Interviewer: The target is a SPOR domain-containing protein from Deinococcus, possibly just one domain: MAKFIKLEDGSYVNAAAIHRIHLEKHTDPKFWKLNAQLSKPEGGAEWAYLAGEFGSLKEAEEAVRKLGK

The starting antibody Fv is: VH: DVQLQESGPGLVKPSQSLSLTCTVTGYSGLTSYYWNWIRQFPGNELEWMGYISYSGSTIYNPSLKSRISITRDTSKNQFFLQLNPVTTEDTATYYCARENLLRGYADYWGQGTLVTVSA VL: DIKMTQSPSLMSASPGEKVTMTCSASSSVQFVYWYQQKPRSSPKPWIYLTSNLASGVPARFSGSGSGTSYSLTISSMEAEDAATYYCQQDYYNIWTFGAGTKLEIK

Co-folded model of the target and the binder:
Amino acid sequence: MAKFIKLEDGSYVNAAAIHRIHLEKHTDPKFWKLNAQLSKPEGGAEWAYLAGEFGSLKEAEEAVRKLGK
Amino acid sequence: DVQLQESGPGLVKPSQSLSLTCTVTGYSGLTSYYWNWIRQFPGNELEWMGYISYSGSTIYNPSLKSRISITRDTSKNQFFLQLNPVTTEDTATYYCARENLLRGYADYWGQGTLVTVSA
Amino acid sequence: DIKMTQSPSLMSASPGEKVTMTCSASSSVQFVYWYQQKPRSSPKPWIYLTSNLASGVPARFSGSGSGTSYSLTISSMEAEDAATYYCQQDYYNIWTFGAGTKLEIK
Repeated sequence: MAKFIKLEDGSYVNAAAIHRIHLEKHTDPKFWKLNAQLSKPEGGAEWAYLAGEFGSLKEAEEAVRKLGK
Repeated sequence: DVQLQESGPGLVKPSQSLSLTCTVTGYSGLTSYYWNWIRQFPGNELEWMGYISYSGSTIYNPSLKSRISITRDTSKNQFFLQLNPVTTEDTATYYCARENLLRGYADYWGQGTLVTVSA
Repeated sequence: DIKMTQSPSLMSASPGEKVTMTCSASSSVQFVYWYQQKPRSSPKPWIYLTSNLASGVPARFSGSGSGTSYSLTISSMEAEDAATYYCQQDYYNIWTFGAGTKLEIK
């Protein structure tokens, strides 16, 4: 079964299109976001935030592990 | 496990403000999820009202226009609904709900609180 | 706004019968979610991402569909399945629910 991941804008992307994920730390308040590099059919790369805000680095890392499943 | 509980006045007069609190208890608190308000009218129709994220970002149902405000207090694991002004058409059972992580559905719901708007 | 239309609004089934109810979207959505609600209770997540059963949901339930047309199926009706079922879409972070299908046991 293909996995689909929700983007911050409310659309979905196939997990297979995600090349890499950056864990971005934000402050005031402190939280992390997942910024995904998406493979494009015409070449190049597009970055998009996944849905979610994570209160700790551990929670953000757990979310990334769930994407690999 | 996570539990959500709505609280607030059960009776509100037309043209006044409806204010509700959702208190979140259990393992996760507010730190990583999106937190939603959903209401159910006397005819059983469900209406999503909006959500708030941990950082305070909100999205509201366009049908509620500028009448709605959702806020939170992360130190108390609470988030809040204000609807102002109300009419009798706002009579409903109000639920707070946790949105599933990375998916767009409510995985935990409060028990609901009935709010009657009546003169 | 994407409207979700559920059909039928009310249906009955005898124990052991196959039950199918539908949910139609006014424009294409990517995934649909289903909730079960019994009287005096809040809705419970039942099916997510169109076809995945929530925790504790019996295997006799299934979901399918794509685009604008989705369905929930019970392969063999049991008395405990009598409830109201709501579908929901979440495309572009705006949620809308169907009006529900009330399922009764005969």

How does it sit?

Designer: VH loops cover target Gly52 to Gly55 and reach Glu59 and Leu67, while VL gathers around target Lys6 and Tyr12. Numbering is sequential along each chain. All structures and binding effects here are computed predictions, not measurements. Each step is compared with the reference, the best design so far.

Interviewer: What about VH Ser32 to Arg, Tyr54 to Phe, Leu101 to Met and Leu102 to Ile?

Designer: The originals touch target Phe54 and Glu59, Phe31, Phe54, and Leu67, respectively. The step is predicted to impair binding greatly. No reliable pose emerges, so the cause is unclear.

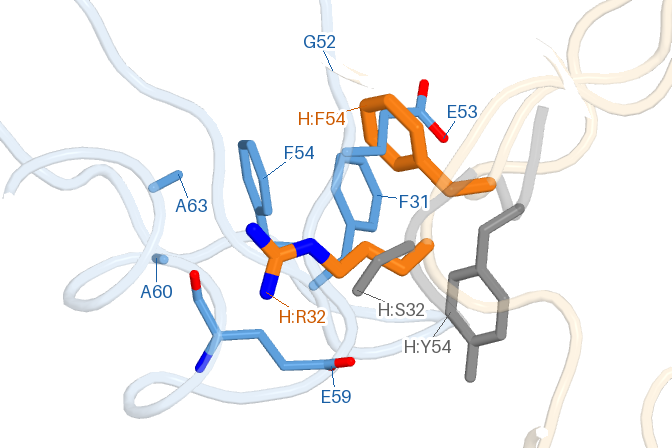
VH Ser32 to Arg and Tyr54 to Phe, overlaid on the reference pose near target Phe31, Phe54 and Glu59, with old side chains gray, new ones orange and the target blue. These views use one predicted model apiece and draw its polar contacts as dashes; the text goes by what most predictions agree on, which may be fewer bonds.

Interviewer: And VH Ser57 to Ile and Gly104 to Lys, with VL Ser51 to Asp and Asp90 to Val?

Designer: Only Asp90 engages firmly, bonding to target Lys6 and Tyr12. This is expected to hurt badly. The pose is uncertain, but removing an acid and adding lysine near target Lys6 may be unfavorable.

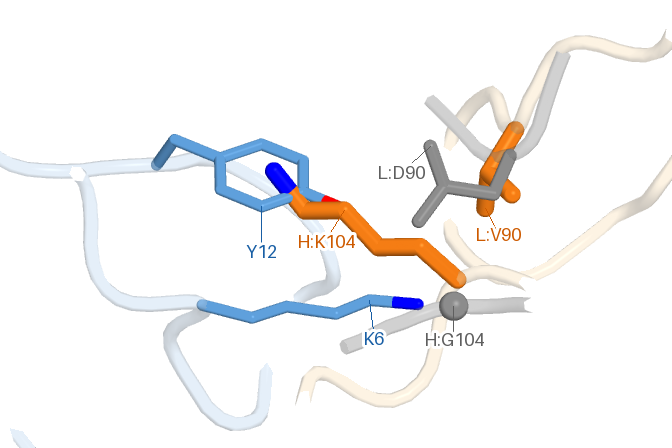
VL Asp90 to Val and VH Gly104 to Lys, overlaid on the reference pose by target Lys6 and Tyr12.

Interviewer: VH Ser32 to Gly, Asn100 to Asp, Leu101 to Thr and Leu102 to Phe?

Designer: Ser32 and Leu101 lie against target Phe54, Leu102 meets Leu67, and Asn100 is free. This is predicted to improve binding greatly and becomes the reference. Phe102 nestles among target Ile5, Leu34, Leu50, Ala63 and Leu67, and its backbone bonds to Lys6. Gly32 pairs with the target Glu53 backbone. Filling that hydrophobic pocket probably helps, though no mutation is isolated.

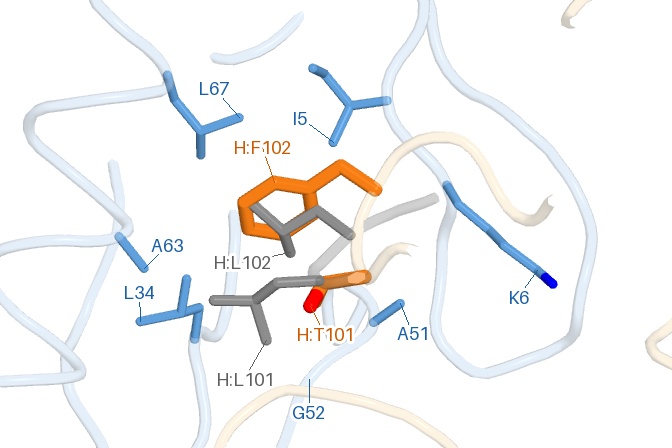
VH Leu102 to Phe and Leu101 to Thr, with target Ile5, Leu34 and Leu67.

Interviewer: VH Ser28 to Gly, Thr31 to Ser, Ser53 to Thr and Arg103 to Leu?

Designer: Ser28 is free, while the others hydrogen-bond to target Gly55 and Glu59, Glu53, and Tyr12, respectively. The set is predicted to be beneficial and is carried forward. Ser31 and Thr53 keep their bonds, and Thr53 adds packing on target Glu53, perhaps through its extra methyl.

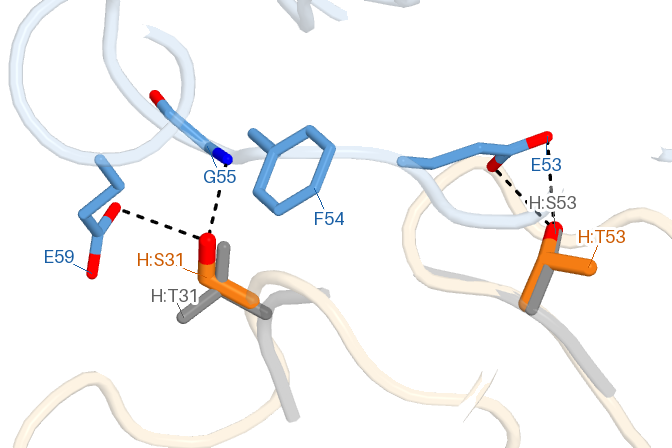
VH Thr31 to Ser and Ser53 to Thr, with target Glu53, Gly55 and Glu59.

Interviewer: VH Ser55 to Tyr and Ser57 to Leu, with VL Phe31 to Leu and Asp90 to Tyr?

Designer: Ser55 bonds to target Glu53, Ser57 grazes it, and both VL residues pack against target Tyr12. Binding is expected to suffer badly. No dependable pose results; disturbing both patches may be responsible.

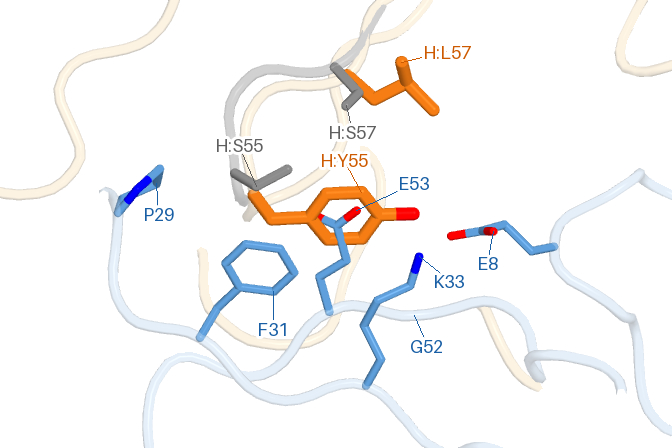
VH Ser55 to Tyr and Ser57 to Leu, overlaid on the reference pose near target Phe31 and Glu53.

Interviewer: VH Ser55 to Phe and Thr101 to Leu, with VL Tyr33 to Met and Asn93 to Ser?

Designer: The originals hydrogen-bond to target Glu53, Ala51, Tyr12, and Lys6 and Glu8, respectively. This is predicted to be strongly deleterious. Phe55 reaches target Pro29 and Leu101 meets Phe54, but the added packing apparently cannot replace the lost hydrogen bonds.

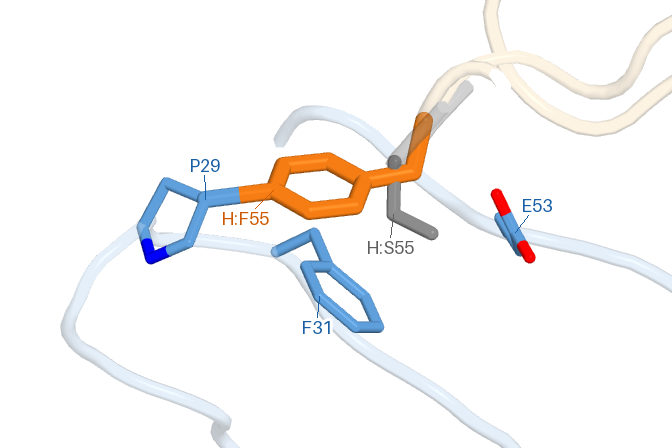
VH Ser55 to Phe, with target Pro29, Phe31 and Glu53.

Interviewer: VH Phe102 to Met, with VL Gln30 to Phe, Leu49 to Ile and Asn93 to Tyr?

Designer: Phe102 fills the pocket, Gln30 and Leu49 touch target Tyr12, and Asn93 holds target Lys6 and Glu8. This is expected to hurt considerably. Met102 misses target Leu34 and Ala63, Ile49 leaves Tyr12, and Tyr93 shifts to Asp9, plausibly loosening both chains' grip.

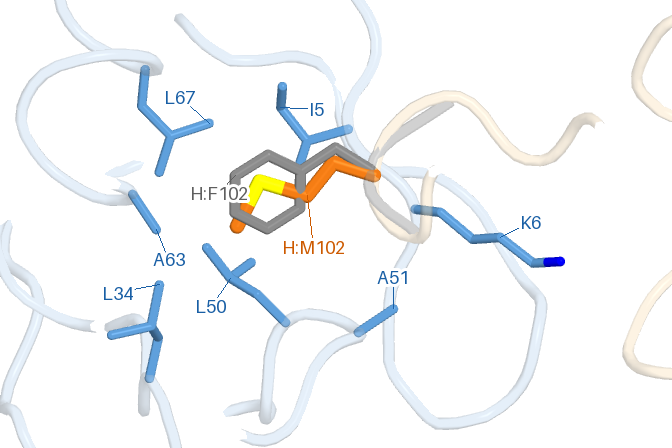
VH Phe102 to Met, with target Leu34, Ala63 and Leu67.

Interviewer: VH Tyr33 to His, with VL Tyr33 to Ile, Tyr91 to Lys and Tyr92 to Ser?

Designer: VL Tyr33 bonds to target Tyr12; the rest touch little or nothing. The step is predicted to improve binding and becomes the reference. That bond disappears and no new residue engages firmly, so contacts don't explain the gain.

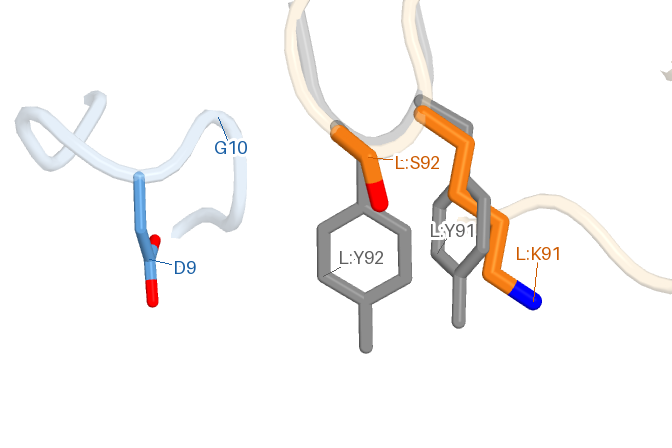
VL Tyr92 to Ser and Tyr91 to Lys, with target Asp9 and Gly10.

Interviewer: VH Thr53 to His and Tyr54 to Gln, with VL Ser92 to His and Asn93 to Glu?

Designer: The VH pair contacts target Glu53, Ser92 skims target Asp9, and Asn93 bonds to target Lys6 and Glu8. Binding is predicted to be greatly impaired. The pose is unresolved, though Glu93 might be repelled by target Glu8 and Asp9.

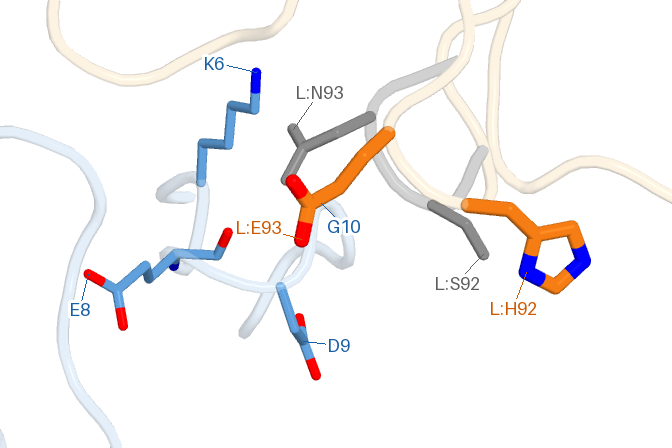
VL Asn93 to Glu and Ser92 to His, overlaid on the reference pose near target Glu8 and Asp9.

Interviewer: VH Tyr34 to Ile, Tyr54 to Met and Thr101 to Tyr, with VL Leu49 to Asn?

Designer: Tyr34 bonds to the target Gly52 backbone, which Thr101 grazes; Tyr54 covers target Phe31, and Leu49 touches target Tyr12. This is expected to hurt badly. Met54 keeps its partners and Tyr101 adds packing, so the lost Gly52 bond and Asn49 leaving Tyr12 are likelier causes.

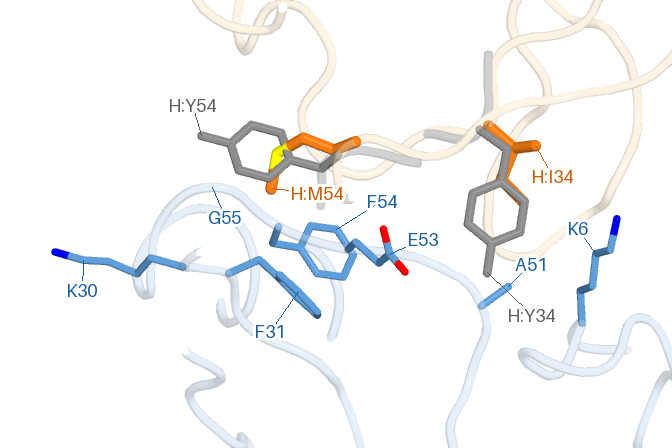
VH Tyr54 to Met and Tyr34 to Ile, with target Phe31, Ala51 and Glu53.

Interviewer: VH Ser55 to Trp, Glu99 to Ala and Phe102 to Trp, with VL Asn93 to Ser?

Designer: Ser55 bonds to target Glu53, Glu99 and Asn93 hold target Lys6, and Phe102 occupies the pocket. The prediction is strongly deleterious. Trp102 still fits, but Glu99's salt bridge and Ser55's side-chain bond vanish, which may matter more.

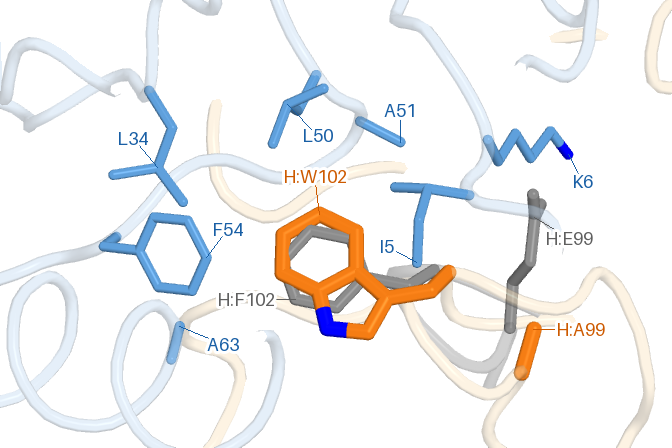
VH Phe102 to Trp and Glu99 to Ala, with target Lys6, Leu34 and Leu50.

Interviewer: VH Tyr34 to Lys and Phe102 to Leu, with VL Leu49 to Trp and Ser92 to Gln?

Designer: The originals meet target Gly52, the pocket, Tyr12 and, faintly, Asp9. This is predicted to impair binding severely. Leu102 packs only against target Leu67, and Lys34 sits near target Lys6, suggesting an underfilled pocket plus charge repulsion.

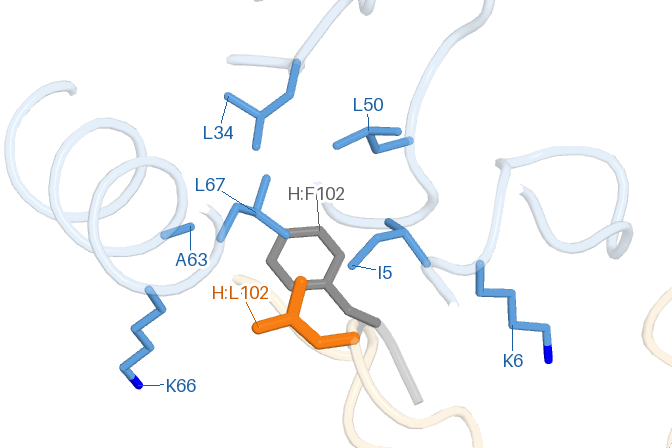
VH Phe102 to Leu, with target Ile5, Leu34 and Leu67.

Interviewer: VH Ser31 to Phe, Gly32 to Ser and Thr101 to Leu, with VL Phe31 to Met?

Designer: Ser31 bonds to target Gly55 and Glu59, Gly32 to Glu53; Thr101 brushes target Phe54, and VL Phe31 touches target Phe4 and Tyr12. This is expected to hurt greatly. VH Phe31 trades hydrogen bonds for packing and VL Met31 loses target Phe4, both plausible costs.

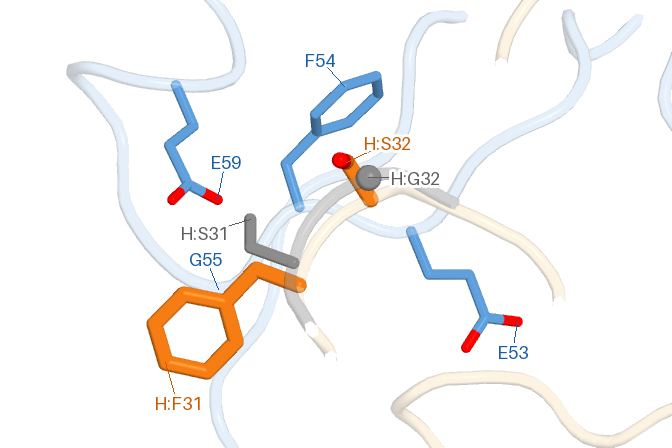
VH Ser31 to Phe and Gly32 to Ser, with target Glu53, Gly55 and Glu59.

Interviewer: VH Tyr34 to Phe, Tyr54 to His and Ser55 to Gly, with VL Ser92 to Val?

Designer: Tyr34 bonds to target Gly52, Tyr54 and Ser55 touch target Phe31 and Glu53, and Ser92 is peripheral. The set is predicted to be highly deleterious. Positions 54 and 55 release target Phe31, and losing hydroxyls at 34 and 55 removes hydrogen bonds, probably weakening this edge.

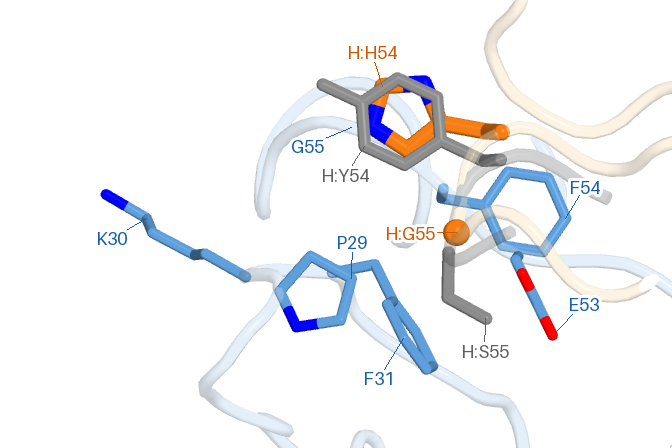
VH Tyr54 to His and Ser55 to Gly, with target Phe31 and Glu53.

Interviewer: VH Tyr34 to Asn, Tyr54 to Leu and Gly104 to Asp, with VL Asp90 to Met?

Designer: The tyrosines contact target Gly52 and Phe31, Gly104 skims target Lys6, and Asp90 bonds to target Tyr12. Binding is expected to suffer greatly. Asp104 gains a salt bridge to target Lys6, seemingly too little to offset the other residues' lost contacts.

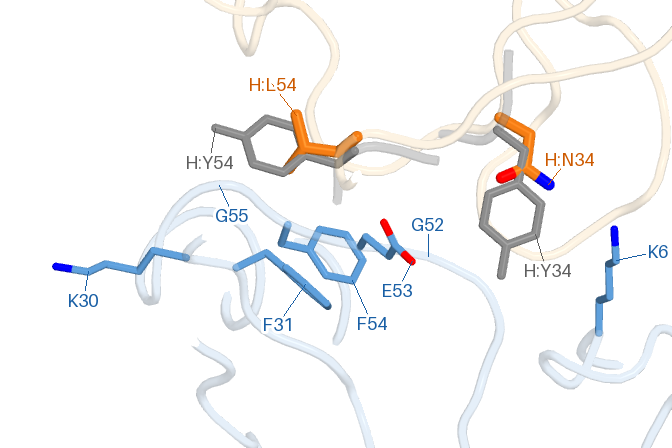
VH Tyr54 to Leu and Tyr34 to Asn, with target Lys6, Phe31 and Gly52.

Interviewer: VH Ser31 to Asn, Tyr34 to Phe and Phe102 to Trp, with VL Leu49 to Ile?

Designer: The originals engage target Glu59, Gly52, the pocket and Tyr12, respectively. This is predicted to impair binding markedly. Trp102 stays in the pocket, but hydrogen bonds to target Glu59 and Gly52 disappear, so even similar side chains may be poor substitutes.

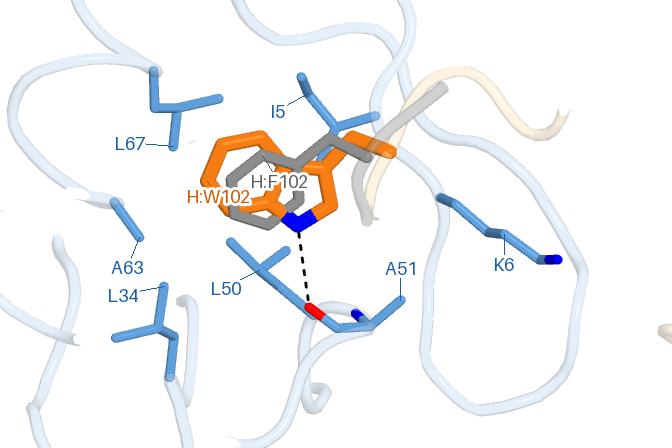
VH Phe102 to Trp, with target Leu34, Ala51 and Leu67.

Interviewer: VH Tyr27 to Gly, Tyr34 to Leu, Thr53 to Leu and Leu103 to Phe?

Designer: These hydrogen-bond to target Glu62, Gly52, Glu53 and Tyr12, respectively. The step is expected to hurt. Phe103 keeps its backbone bond and reaches target Lys3, but the other bonds go, probably outweighing that gain.

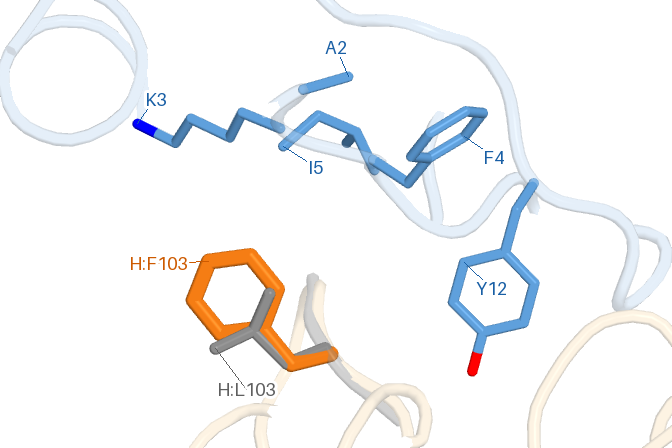
VH Leu103 to Phe, with target Lys3 and Tyr12.

Interviewer: VH Tyr27 to Asp, Ser31 to Asn, Tyr34 to Phe and Phe102 to Tyr?

Designer: The originals contact target Glu62, Glu59, Gly52 and the pocket. This is predicted to be strongly deleterious. No trustworthy pose emerges; an acid near target Glu62 or a hydroxyl in the pocket could contribute.

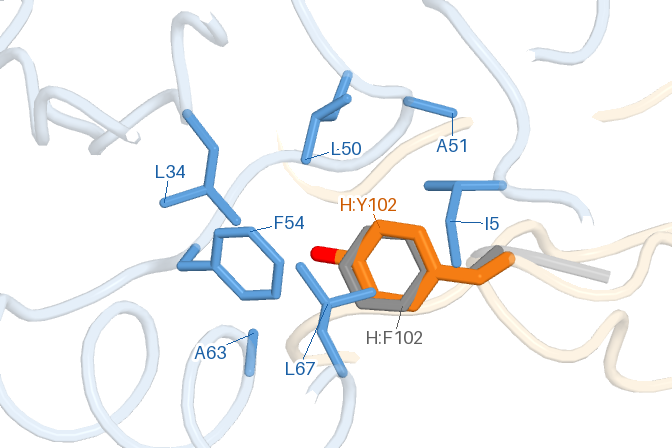
VH Phe102 to Tyr, with target Ile5, Leu34 and Leu67.

Interviewer: Which design is best overall?

Designer: The one combining the third, fourth and eighth steps, with a confidently modelled interface and predicted binding far better than the start: VH: DVQLQESGPGLVKPSQSLSLTCTVTGYGGLSGHYWNWIRQFPGNELEWMGYITYSGSTIYNPSLKSRISITRDTSKNQFFLQLNPVTTEDTATYYCAREDTFLGYADYWGQGTLVTVSA VL: DIKMTQSPSLMSASPGEKVTMTCSASSSVQFVIWYQQKPRSSPKPWIYLTSNLASGVPARFSGSGSGTSYSLTISSMEAEDAATYYCQQDKSNIWTFGAGTKLEIK

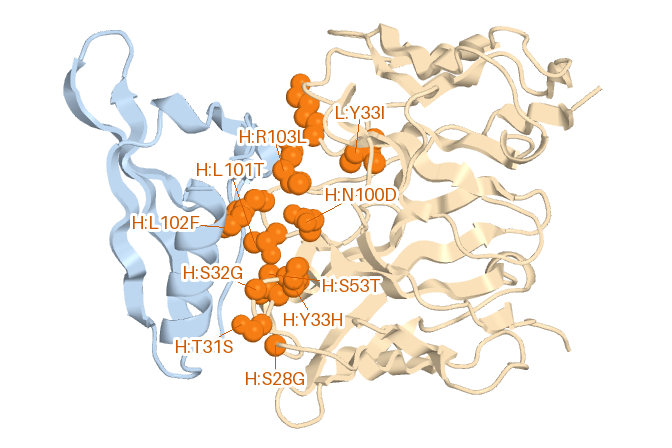
The final complex, target pale blue and binder pale orange, with side chains differing from the start as orange spheres.

Interviewer: What does this target want?

Designer: With mutations always grouped, individual roles remain inferences. The predictions favor phenylalanine at VH 102 in the hydrophobic pocket, and VH Tyr34 and Gly32 bonding to the target Gly52 and Glu53 backbone. Small hydroxyl side chains at VH 31, 53 and 55 suit target Glu59 and Glu53, while VH Tyr27 reaches Glu62 and VH Tyr54 covers target Phe31. Target Lys6 pairs with VH Glu99 and VL Asn93, and target Tyr12 with VL Gln30, Phe31, Leu49 and Asp90.

The predictions disfavor trading those hydrogen bonds for bulk, shrinking VH Phe102, and placing positive charge beside target Lys6.